# Fitting a minibinder to a nitrogen fixation protein

The site on this alphaproteobacterial nitrogen fixation protein poses a problem of mixed chemistry. It combines aliphatic and aromatic side chains, which favor burial, with polar groups that need hydrogen-bond partners once water is displaced. A 93-residue minibinder had to accommodate both. Nothing here was made or tested; all structures and binding outcomes were computed.

Target sequence: MSGGGRGRPSAAPLACPSADPDWDDARLLGVVLGTAEEPQTWFTGVRPVDPAMLAAAAPAAPAEVFRFTARCREGACAQFVGGRCRVGEAVAAHLPPAEAQALPQCGLRPACRWWHEQGPAACRRCPAVVTQDSLVRGAYTEALRGQGDPERVTAE

Starting binder: GRDYPSSKVLTERFRQGDQILRIRIFFEGNRITAVEISREGSDEPARVELKSEQSYEEKKRELRQAFERIVDNPNFQVLFALRKIEIALLLLQ

Backbone model:
């Protein structure tokens, strides 16, 4: 199937649903509720970052309380290998799915790298993702190595 | 898949000493309408109805009072959980 002239001229850039809050195009994606062991992100709709709201997270780092989205950095991101996001793959493969049958409401989904590459498998698990957790910082890294629940790995 | 239903309950559990605290957060759409806190194994939850006409400060005060009825000397995880709910209340107003 040729792509020329029959669809959009190019795909819009995809977004990372677990972006660094310090990225210059970071926007708020959600609030991480629950504990370090059982996080449950509530997706708030994509909205601008409010510095006063970030300060309310202290002494926790913003990424411990909030989820952020920004443009997927693709080849500039160490986790983007072989044209795919390894983090999204690890999330879909190794995190336990949310108990709810419906996918979480998510304003990012049509543009989301993880949705694009993993579909519902990532979305059912995405609420459990914490981008940065001072108590379980290593869990996110261990998910990238295929260790399962990122919140359960804190030291290595 | 479909979005969350118009009403939803998030149930969260927190260890506090030898007990497990259960916190239930009730949503209608993207608004938190109630929070319920209890000790697992107890039939006496503290429940807060969070009405749209209340100010954020009123909601926060009632939420803190409900926590205080259930939890003495809360550990960091419980305090952090409360703060995250307060932040969510402010953000989702």
């Amino acid at each position: 199937m040729s792509g020329g002239g029959r669809g959009r001229p190019s795909a819009a850039p995809l977004a990372c649903p677990s972006a660094d809050p310090d990225w210059d195009d970071a926007r708020l994606l959600g609030v991480v509720l629950g504990t370090a062991e059982e996080p449950q992100t509530w997706f708030t709709g994509v909205r601008p970052v409010d510095p006063a709201m970030l300060a309310a997270a202290a002494p926790a780092a913003p990424a411990e309380v909030f989820r952020f989205t920004a443009r997927c950095r693709e080849g500039a991101c160490a986790q983007f290998v072989g044209g795919r996001c390894r983090v999204g793959e690890a999330v879909a493969a190794h995190l336990p799915p949310a108990e709810a049958q419906a996918l979480p409401q998510c304003g990012l989904r049509p543009a989301c790298r993880w949705w694009h590459e993993q579909g519902p498998a990532a979305c059912r698990r995405c609420p459990a993702v914490v981008t940065q957790d001072s108590l379980v910082r290593g869990a996110y890294t261990e998910a990238l190595r295929g260790q399962g629940d990122p919140e359960r790995v804190t030291a290595e | 898949g479909r979005d969350y239903p118009s009403s939803k309950v998030l149930t969260e559990r927190f260890r506090q000493g030898d007990q497990i605290l259960r916190i239930r957060i009730f949503f209608e759409g993207n608004r938190i309408t109630a929070v319920e806190i209890s000790r697992e194994g107890s039939d006496e939850p503290a429940r807060v109805e969070l009405k749209s006409e209340q100010s954020y400060e009123e909601k926060k005060r009632e939420l803190r009072q409900a926590f205080e009825r259930i939890v003495d000397n809360p550990n960091f995880q419980v305090l952090f959980a409360l703060r995250k709910i307060e932040i969510a209340l402010l953000l989702l107003q």

The binder met the site with its N-terminal loop, its strands and its second helix. Each trial altered the working design, the best one up to that point.

## 1. Pro74Met

With Pro74Met included, the binder was predicted to outbind the starting design, and this variant became the working design. Neither residue at this loop position touched the target steadily, and binder Lys84 lost its packing against target Val32. The contacts did not explain the gain, though removing proline may have freed the backbone.

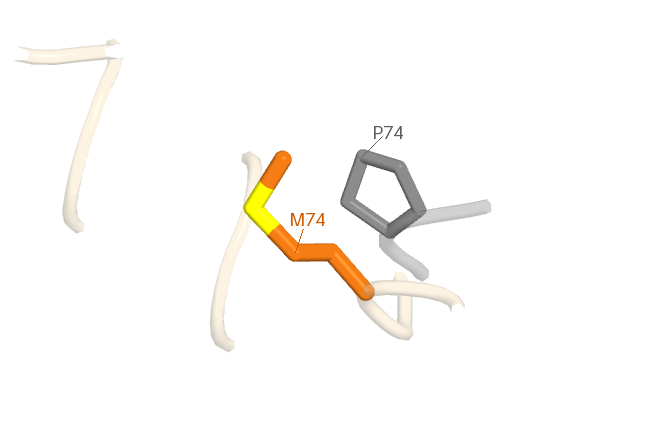
Pro74Met, with no target residue near enough to draw; close-ups show old side chains gray, new ones orange and target residues blue. Throughout, dashed lines are the polar contacts of just the one model drawn; the discussion ignores those that don't recur across predictions.

## 2. Asp3Met and Leu91Phe

Against the working design, Asp3Met with Leu91Phe came out worse in predicted binding and was dropped. In the binder's loop, Asp3 had grazed target Gln105; Met3 rested against it and formed a backbone hydrogen bond with target Leu103. In the second helix, Phe91 kept leucine's contacts with target Leu28 and Met53, added Val31 and Phe66, and hydrogen-bonded to Arg47 through its backbone.

However, the pose shifted, and binder Thr11 lost its hydrogen bond to target Gln40 while binder Leu90 left target Met53. Local gains may have cost fit elsewhere.

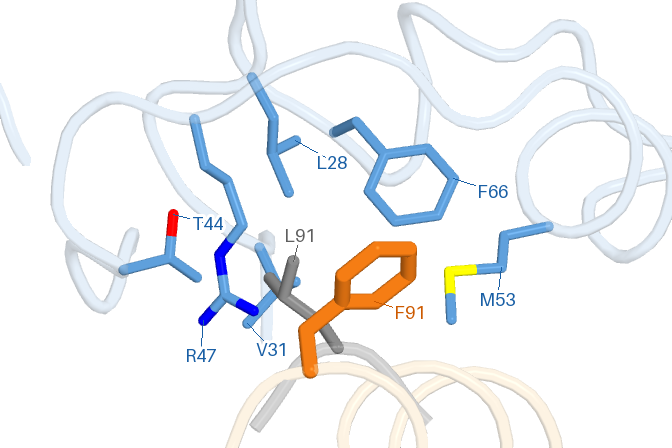
Leu91Phe near target Leu28, Val31, Met53 and Phe66, with the old binder laid onto the new pose.

## 3. Lys84Arg and Leu91Lys

Lys84Arg with Leu91Lys rendered the binder less potent in the prediction, and both were discarded. Binder Lys84 had lain against target Leu33 and hydrogen-bonded to the Gly34 backbone. In a different pose, Arg84 bonded to the backbone of target Ala56 and Ala58, while Lys91 traded the target's Leu28 and Met53 for a salt bridge with Glu64. A charge was plausibly unsuited to leucine's hydrophobic patch, although neither change was isolated.

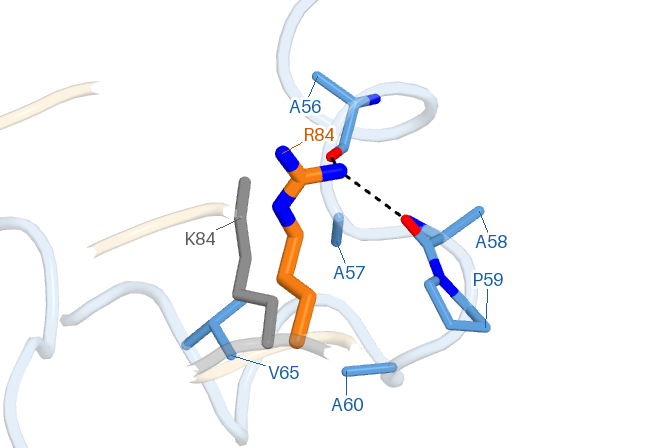
Lys84Arg near target Ala56, Ala57, Ala58 and Ala60, with the old binder laid onto the new pose.

## 4. Ile37Val and Phe76Glu

The binder bearing Ile37Val and Phe76Glu was predicted to stick to the target better than the working design, and both were kept. Position 37 in the third strand and position 76 in the second helix had no steady target contact before or after, so any benefit was presumably indirect.

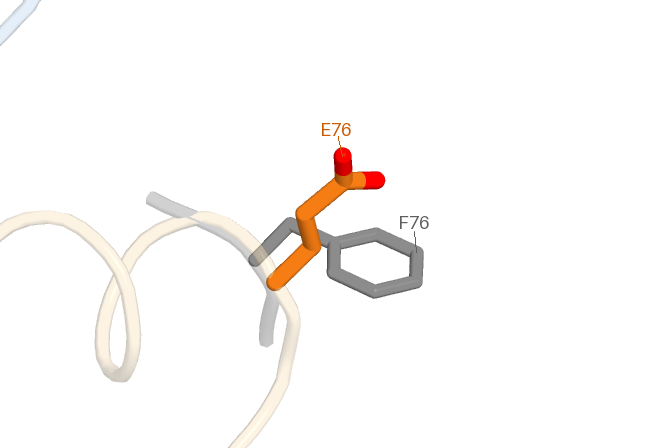
Phe76Glu, with no target residue near enough to draw.

## 5. Ile85Leu

With Ile85Leu, the binder was expected to underperform the working design, so isoleucine stayed. Both isomers only brushed target Leu33 from the second helix, leaving the loss unexplained by contacts.

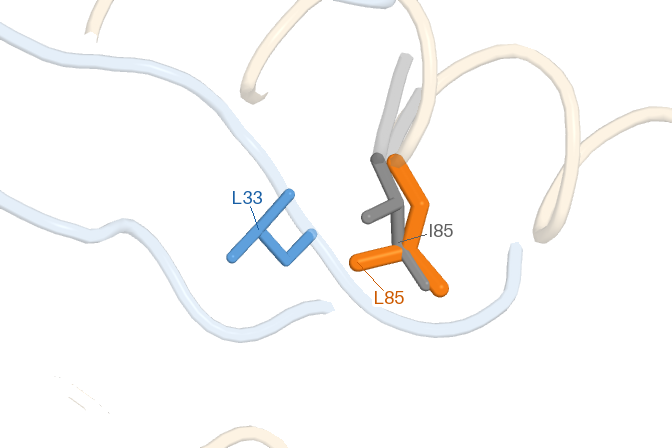
Ile85Leu beside target Leu33.

## 6. Ile25Leu and Glu62Leu

Predicted binding for Ile25Leu with Glu62Leu was worse than for the working design, and neither was retained. Position 25 in the second strand grazed target Leu33 either way, and position 62 in the first helix had no lasting contact. Binder Leu10 gained contact with target Gln40, but binder Lys84 lost a hydrogen bond to the target's Val32 backbone, a possible contributor.

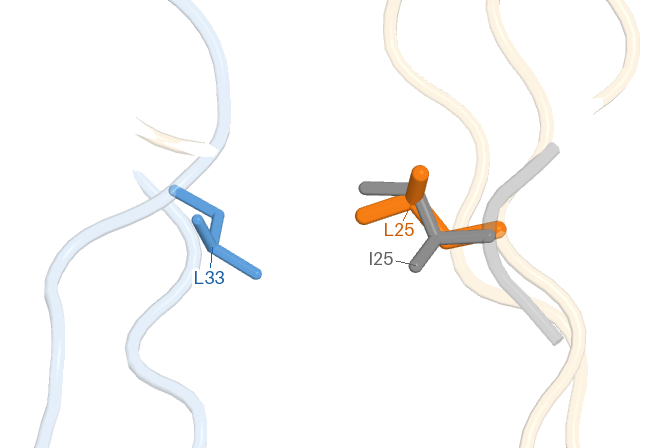
Ile25Leu beside target Leu33.

## 7. Tyr4Leu

Tyr4Leu made the binder far less potent in the model and was rejected. In the binder's N-terminal loop, tyrosine had rested against target Gln105, which leucine scarcely reached. Hydrophobicity alone seemed insufficient; tyrosine's length, flat ring or hydroxyl probably mattered.

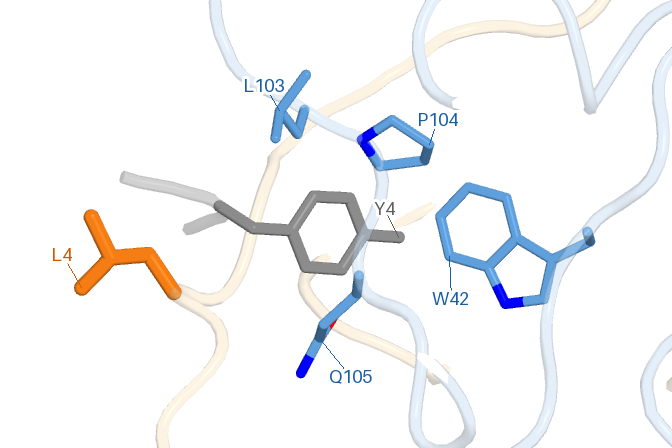
Tyr4Leu near target Trp42, Leu103, Pro104 and Gln105.

## 8. Tyr4Phe and Phe27Tyr

Bearing Tyr4Phe and Phe27Tyr, the binder was predicted to stick far less well than the working design, which remained in place. Binder Tyr4 had contacted target Gln105, and binder Phe27, in the second strand, had lain against target Trp42. One ring lost a hydroxyl and the other gained one, but no reliable pose emerged to distinguish their effects.

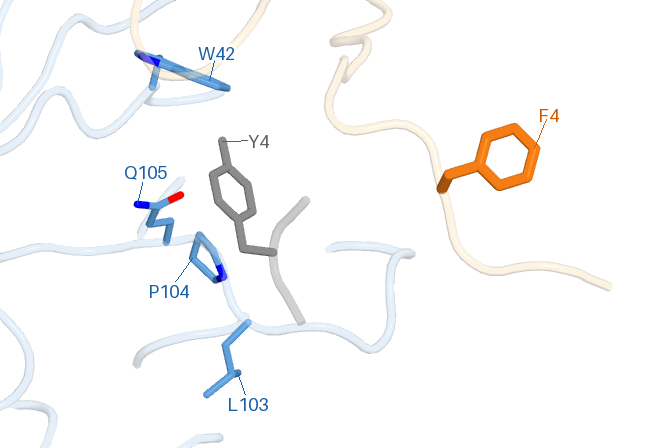
Tyr4Phe laid onto the earlier design's pose, near target Trp42, Leu103, Pro104 and Gln105.

## 9. Leu10Ile and Leu92Ile

With Leu10Ile and Leu92Ile present, predicted binding fell far below the working design's, and both leucines stayed. Binder position 10, in the first strand, moved from target Trp42 to Gln40; position 92, in the second helix, moved from target Thr44 to Trp42. Binder Asn30 also lost its hydrogen bond to the Thr44 backbone. Branching closer to the main chain may have disturbed the fit at either position.

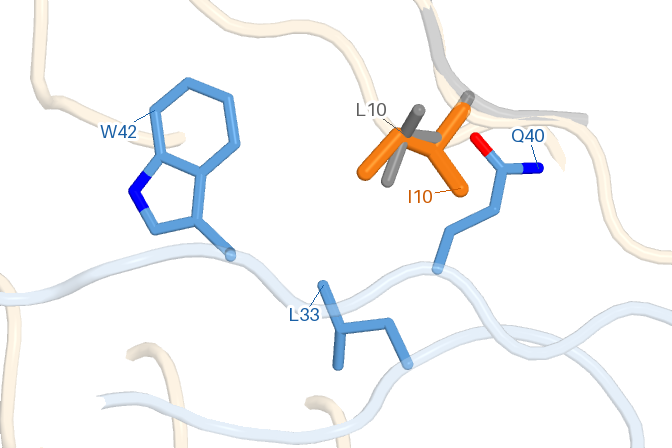
Leu10Ile near target Leu33, Gln40 and Trp42, with the old binder laid onto the new pose.

## 10. Tyr4Ser and Gly29Leu

Compared with the working design, Tyr4Ser with Gly29Leu gave far worse computed binding and was set aside. Binder Ser4 lost tyrosine's contact with target Gln105, while loop position 29 only skimmed target Trp42 as either residue. The result fitted a need for a large ring at position 4, though losing a flexible glycine could also have hurt.

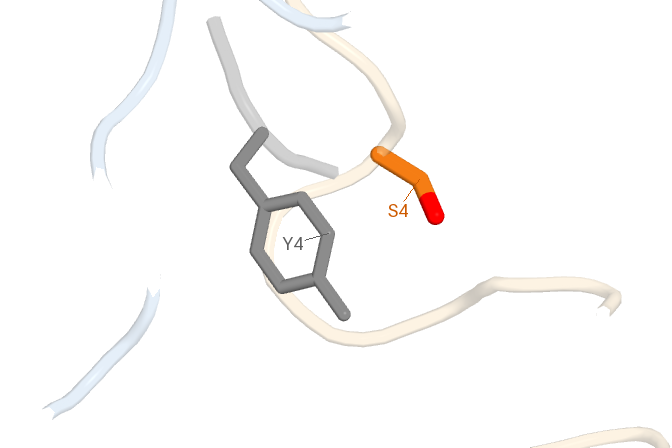
Tyr4Ser, with the old binder laid onto the new pose and no target residue near enough to draw.

## 11. Phe27Met and Gln77Thr

Phe27Met with Gln77Thr left the binder far less potent by prediction, and neither was kept. Binder Phe27 had met target Trp42, whereas Gln77 in the second helix had only brushed target Thr35 and Glu37. The variant could not be placed reliably. Flexible methionine may have replaced the rigid ring poorly, but threonine, which disfavors helices, was also suspect.

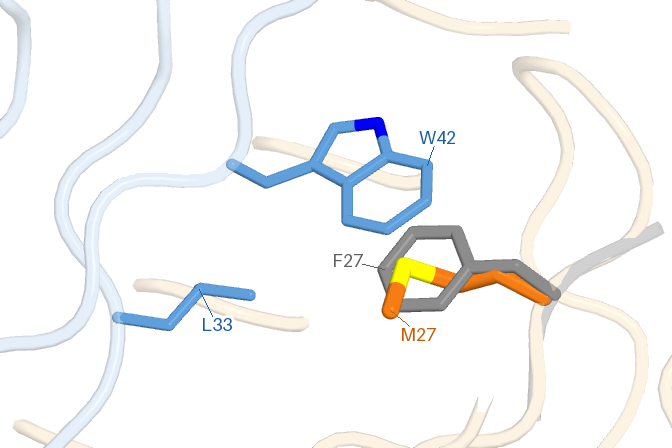
Phe27Met laid onto the earlier design's pose, near target Leu33 and Trp42.

## 12. Lys8Phe and Ala81Gln

The binder carrying Lys8Phe and Ala81Gln was predicted to hold the target better than the working design, and replaced it. In the first strand, Phe8 retained lysine's contact with target Trp42, now offering an aromatic partner. In the second helix, Ala81 had made no steady contact, but Gln81 hydrogen-bonded to the target's Gly34 backbone.

Binder Arg2 and Tyr4 also gained backbone hydrogen bonds with target Leu103, and the Tyr4 packing moved from target Gln105 to Ala102. Either change, or both, could have supplied the benefit.

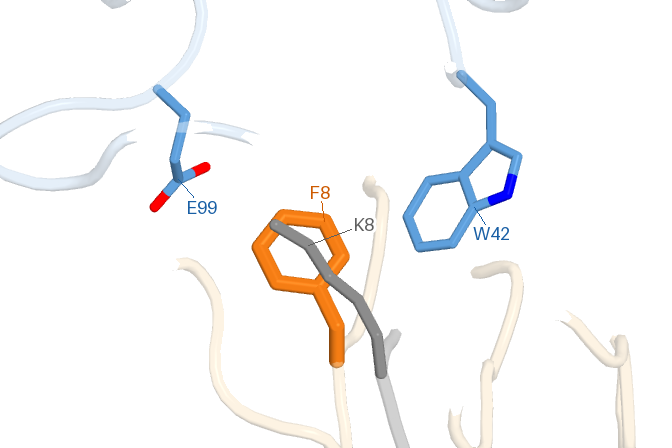
Lys8Phe near target Trp42 and Glu99.

## 13. Phe80Ile

With Phe80Ile, the binder was expected to underperform the working design by a wide margin, so phenylalanine stayed. From the second helix, its ring had spanned target Ala60 and Val65; isoleucine reached only Ala60. Binder Arg2 and Tyr4 also lost their backbone bonds to target Leu103, suggesting that the smaller side chain unsettled distant parts of the interface.

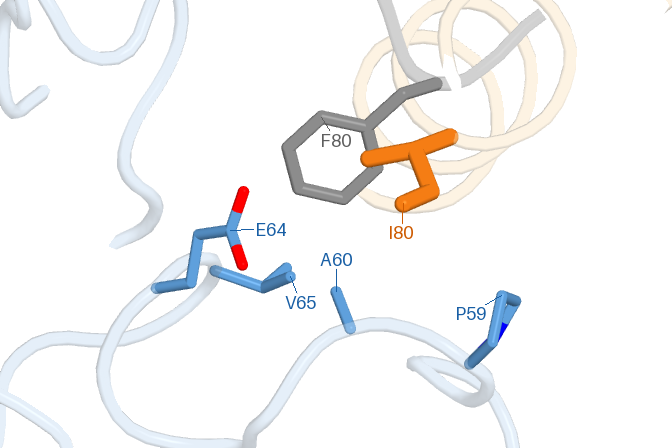
Phe80Ile near target Pro59, Ala60, Glu64 and Val65.

## 14. Ala88Glu

Set against the working design, Ala88Glu was far worse in predicted binding and was dropped. Alanine in the binder's second helix had lightly touched target Val31 and Leu33, and the variant yielded no trustworthy pose. A larger, charged side chain probably could not be accommodated beside these hydrophobic residues.

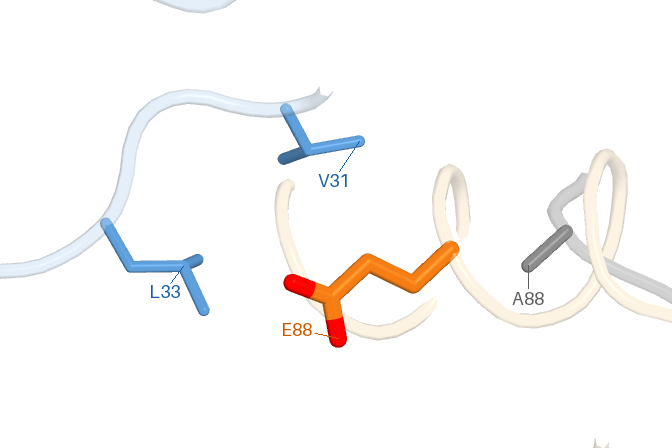
Ala88Glu near target Val31 and Leu33.

## 15. Phe27Tyr

Phe27Tyr alone rendered the binder far less potent in the prediction and was rejected. Phenylalanine had lain against target Trp42; with tyrosine, no dependable pose was found. The hydroxyl may have lacked room or a polar partner. This change could therefore have accounted for trial 8, leaving the effect of Tyr4Phe unknown.

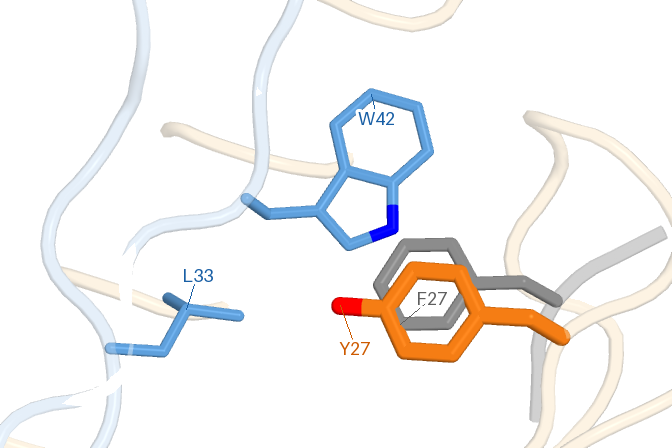
Phe27Tyr near target Leu33 and Trp42.

## 16. Arg83Phe and Leu92Asp

The binder bearing Arg83Phe and Leu92Asp was predicted to stick far worse than the working design, and both were discarded. In the second helix, Arg83 had hydrogen-bonded to the backbone of target Ala56 and Ala58, and Leu92 had rested on target Thr44. No convincing pose remained. Phenylalanine lacked arginine's side-chain donors and aspartate put charge at a packing contact, so either could have been responsible.

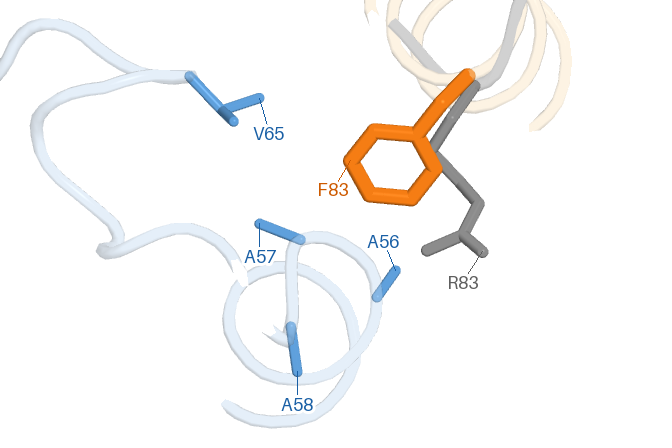
Arg83Phe laid onto the earlier design's pose, near target Ala56, Ala57, Ala58 and Val65.

## The resulting design

The best design came from trial 12 and carried Lys8Phe, Ile37Val, Pro74Met, Phe76Glu and Ala81Gln. It was predicted to bind far better than the start, with a confidently modelled interface.

Final binder: GRDYPSSFVLTERFRQGDQILRIRIFFEGNRITAVEVSREGSDEPARVELKSEQSYEEKKRELRQAFERIVDNMNEQVLFQLRKIEIALLLLQ

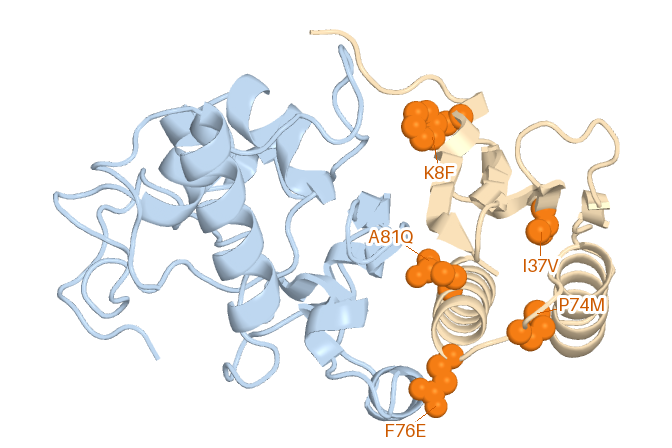
The final complex, with the target pale blue, the binder pale orange and side chains differing from the start as orange spheres.

## What the target wanted

The predictions favored aromatic binder residues around target Trp42: Phe27, Phe8 (introduced only with Gln81) and Tyr4, which also lay along the target's Ala102–Pro104 loop. On the binder's second helix, they favored Phe80 across target Ala60 and Val65, and a small Ala88. Binder Ile87, Leu90 and Leu91 covered target Met53, while Leu92 met target Thr44.

Polar contacts in the favored model went largely to the target's backbone: binder Glu12, Gln81 and Lys84 to Gly34, Arg83 to Ala56 and Ala58, and Asn30 to Thr44. These were not tested individually.

The predictions argued against smaller aliphatic replacements at binder positions 4 and 80, a hydroxyl at 27 and a bulky charge at 88. Paired changes also cautioned against charge at 91 and 92, and even swapping leucine and isoleucine was not safe.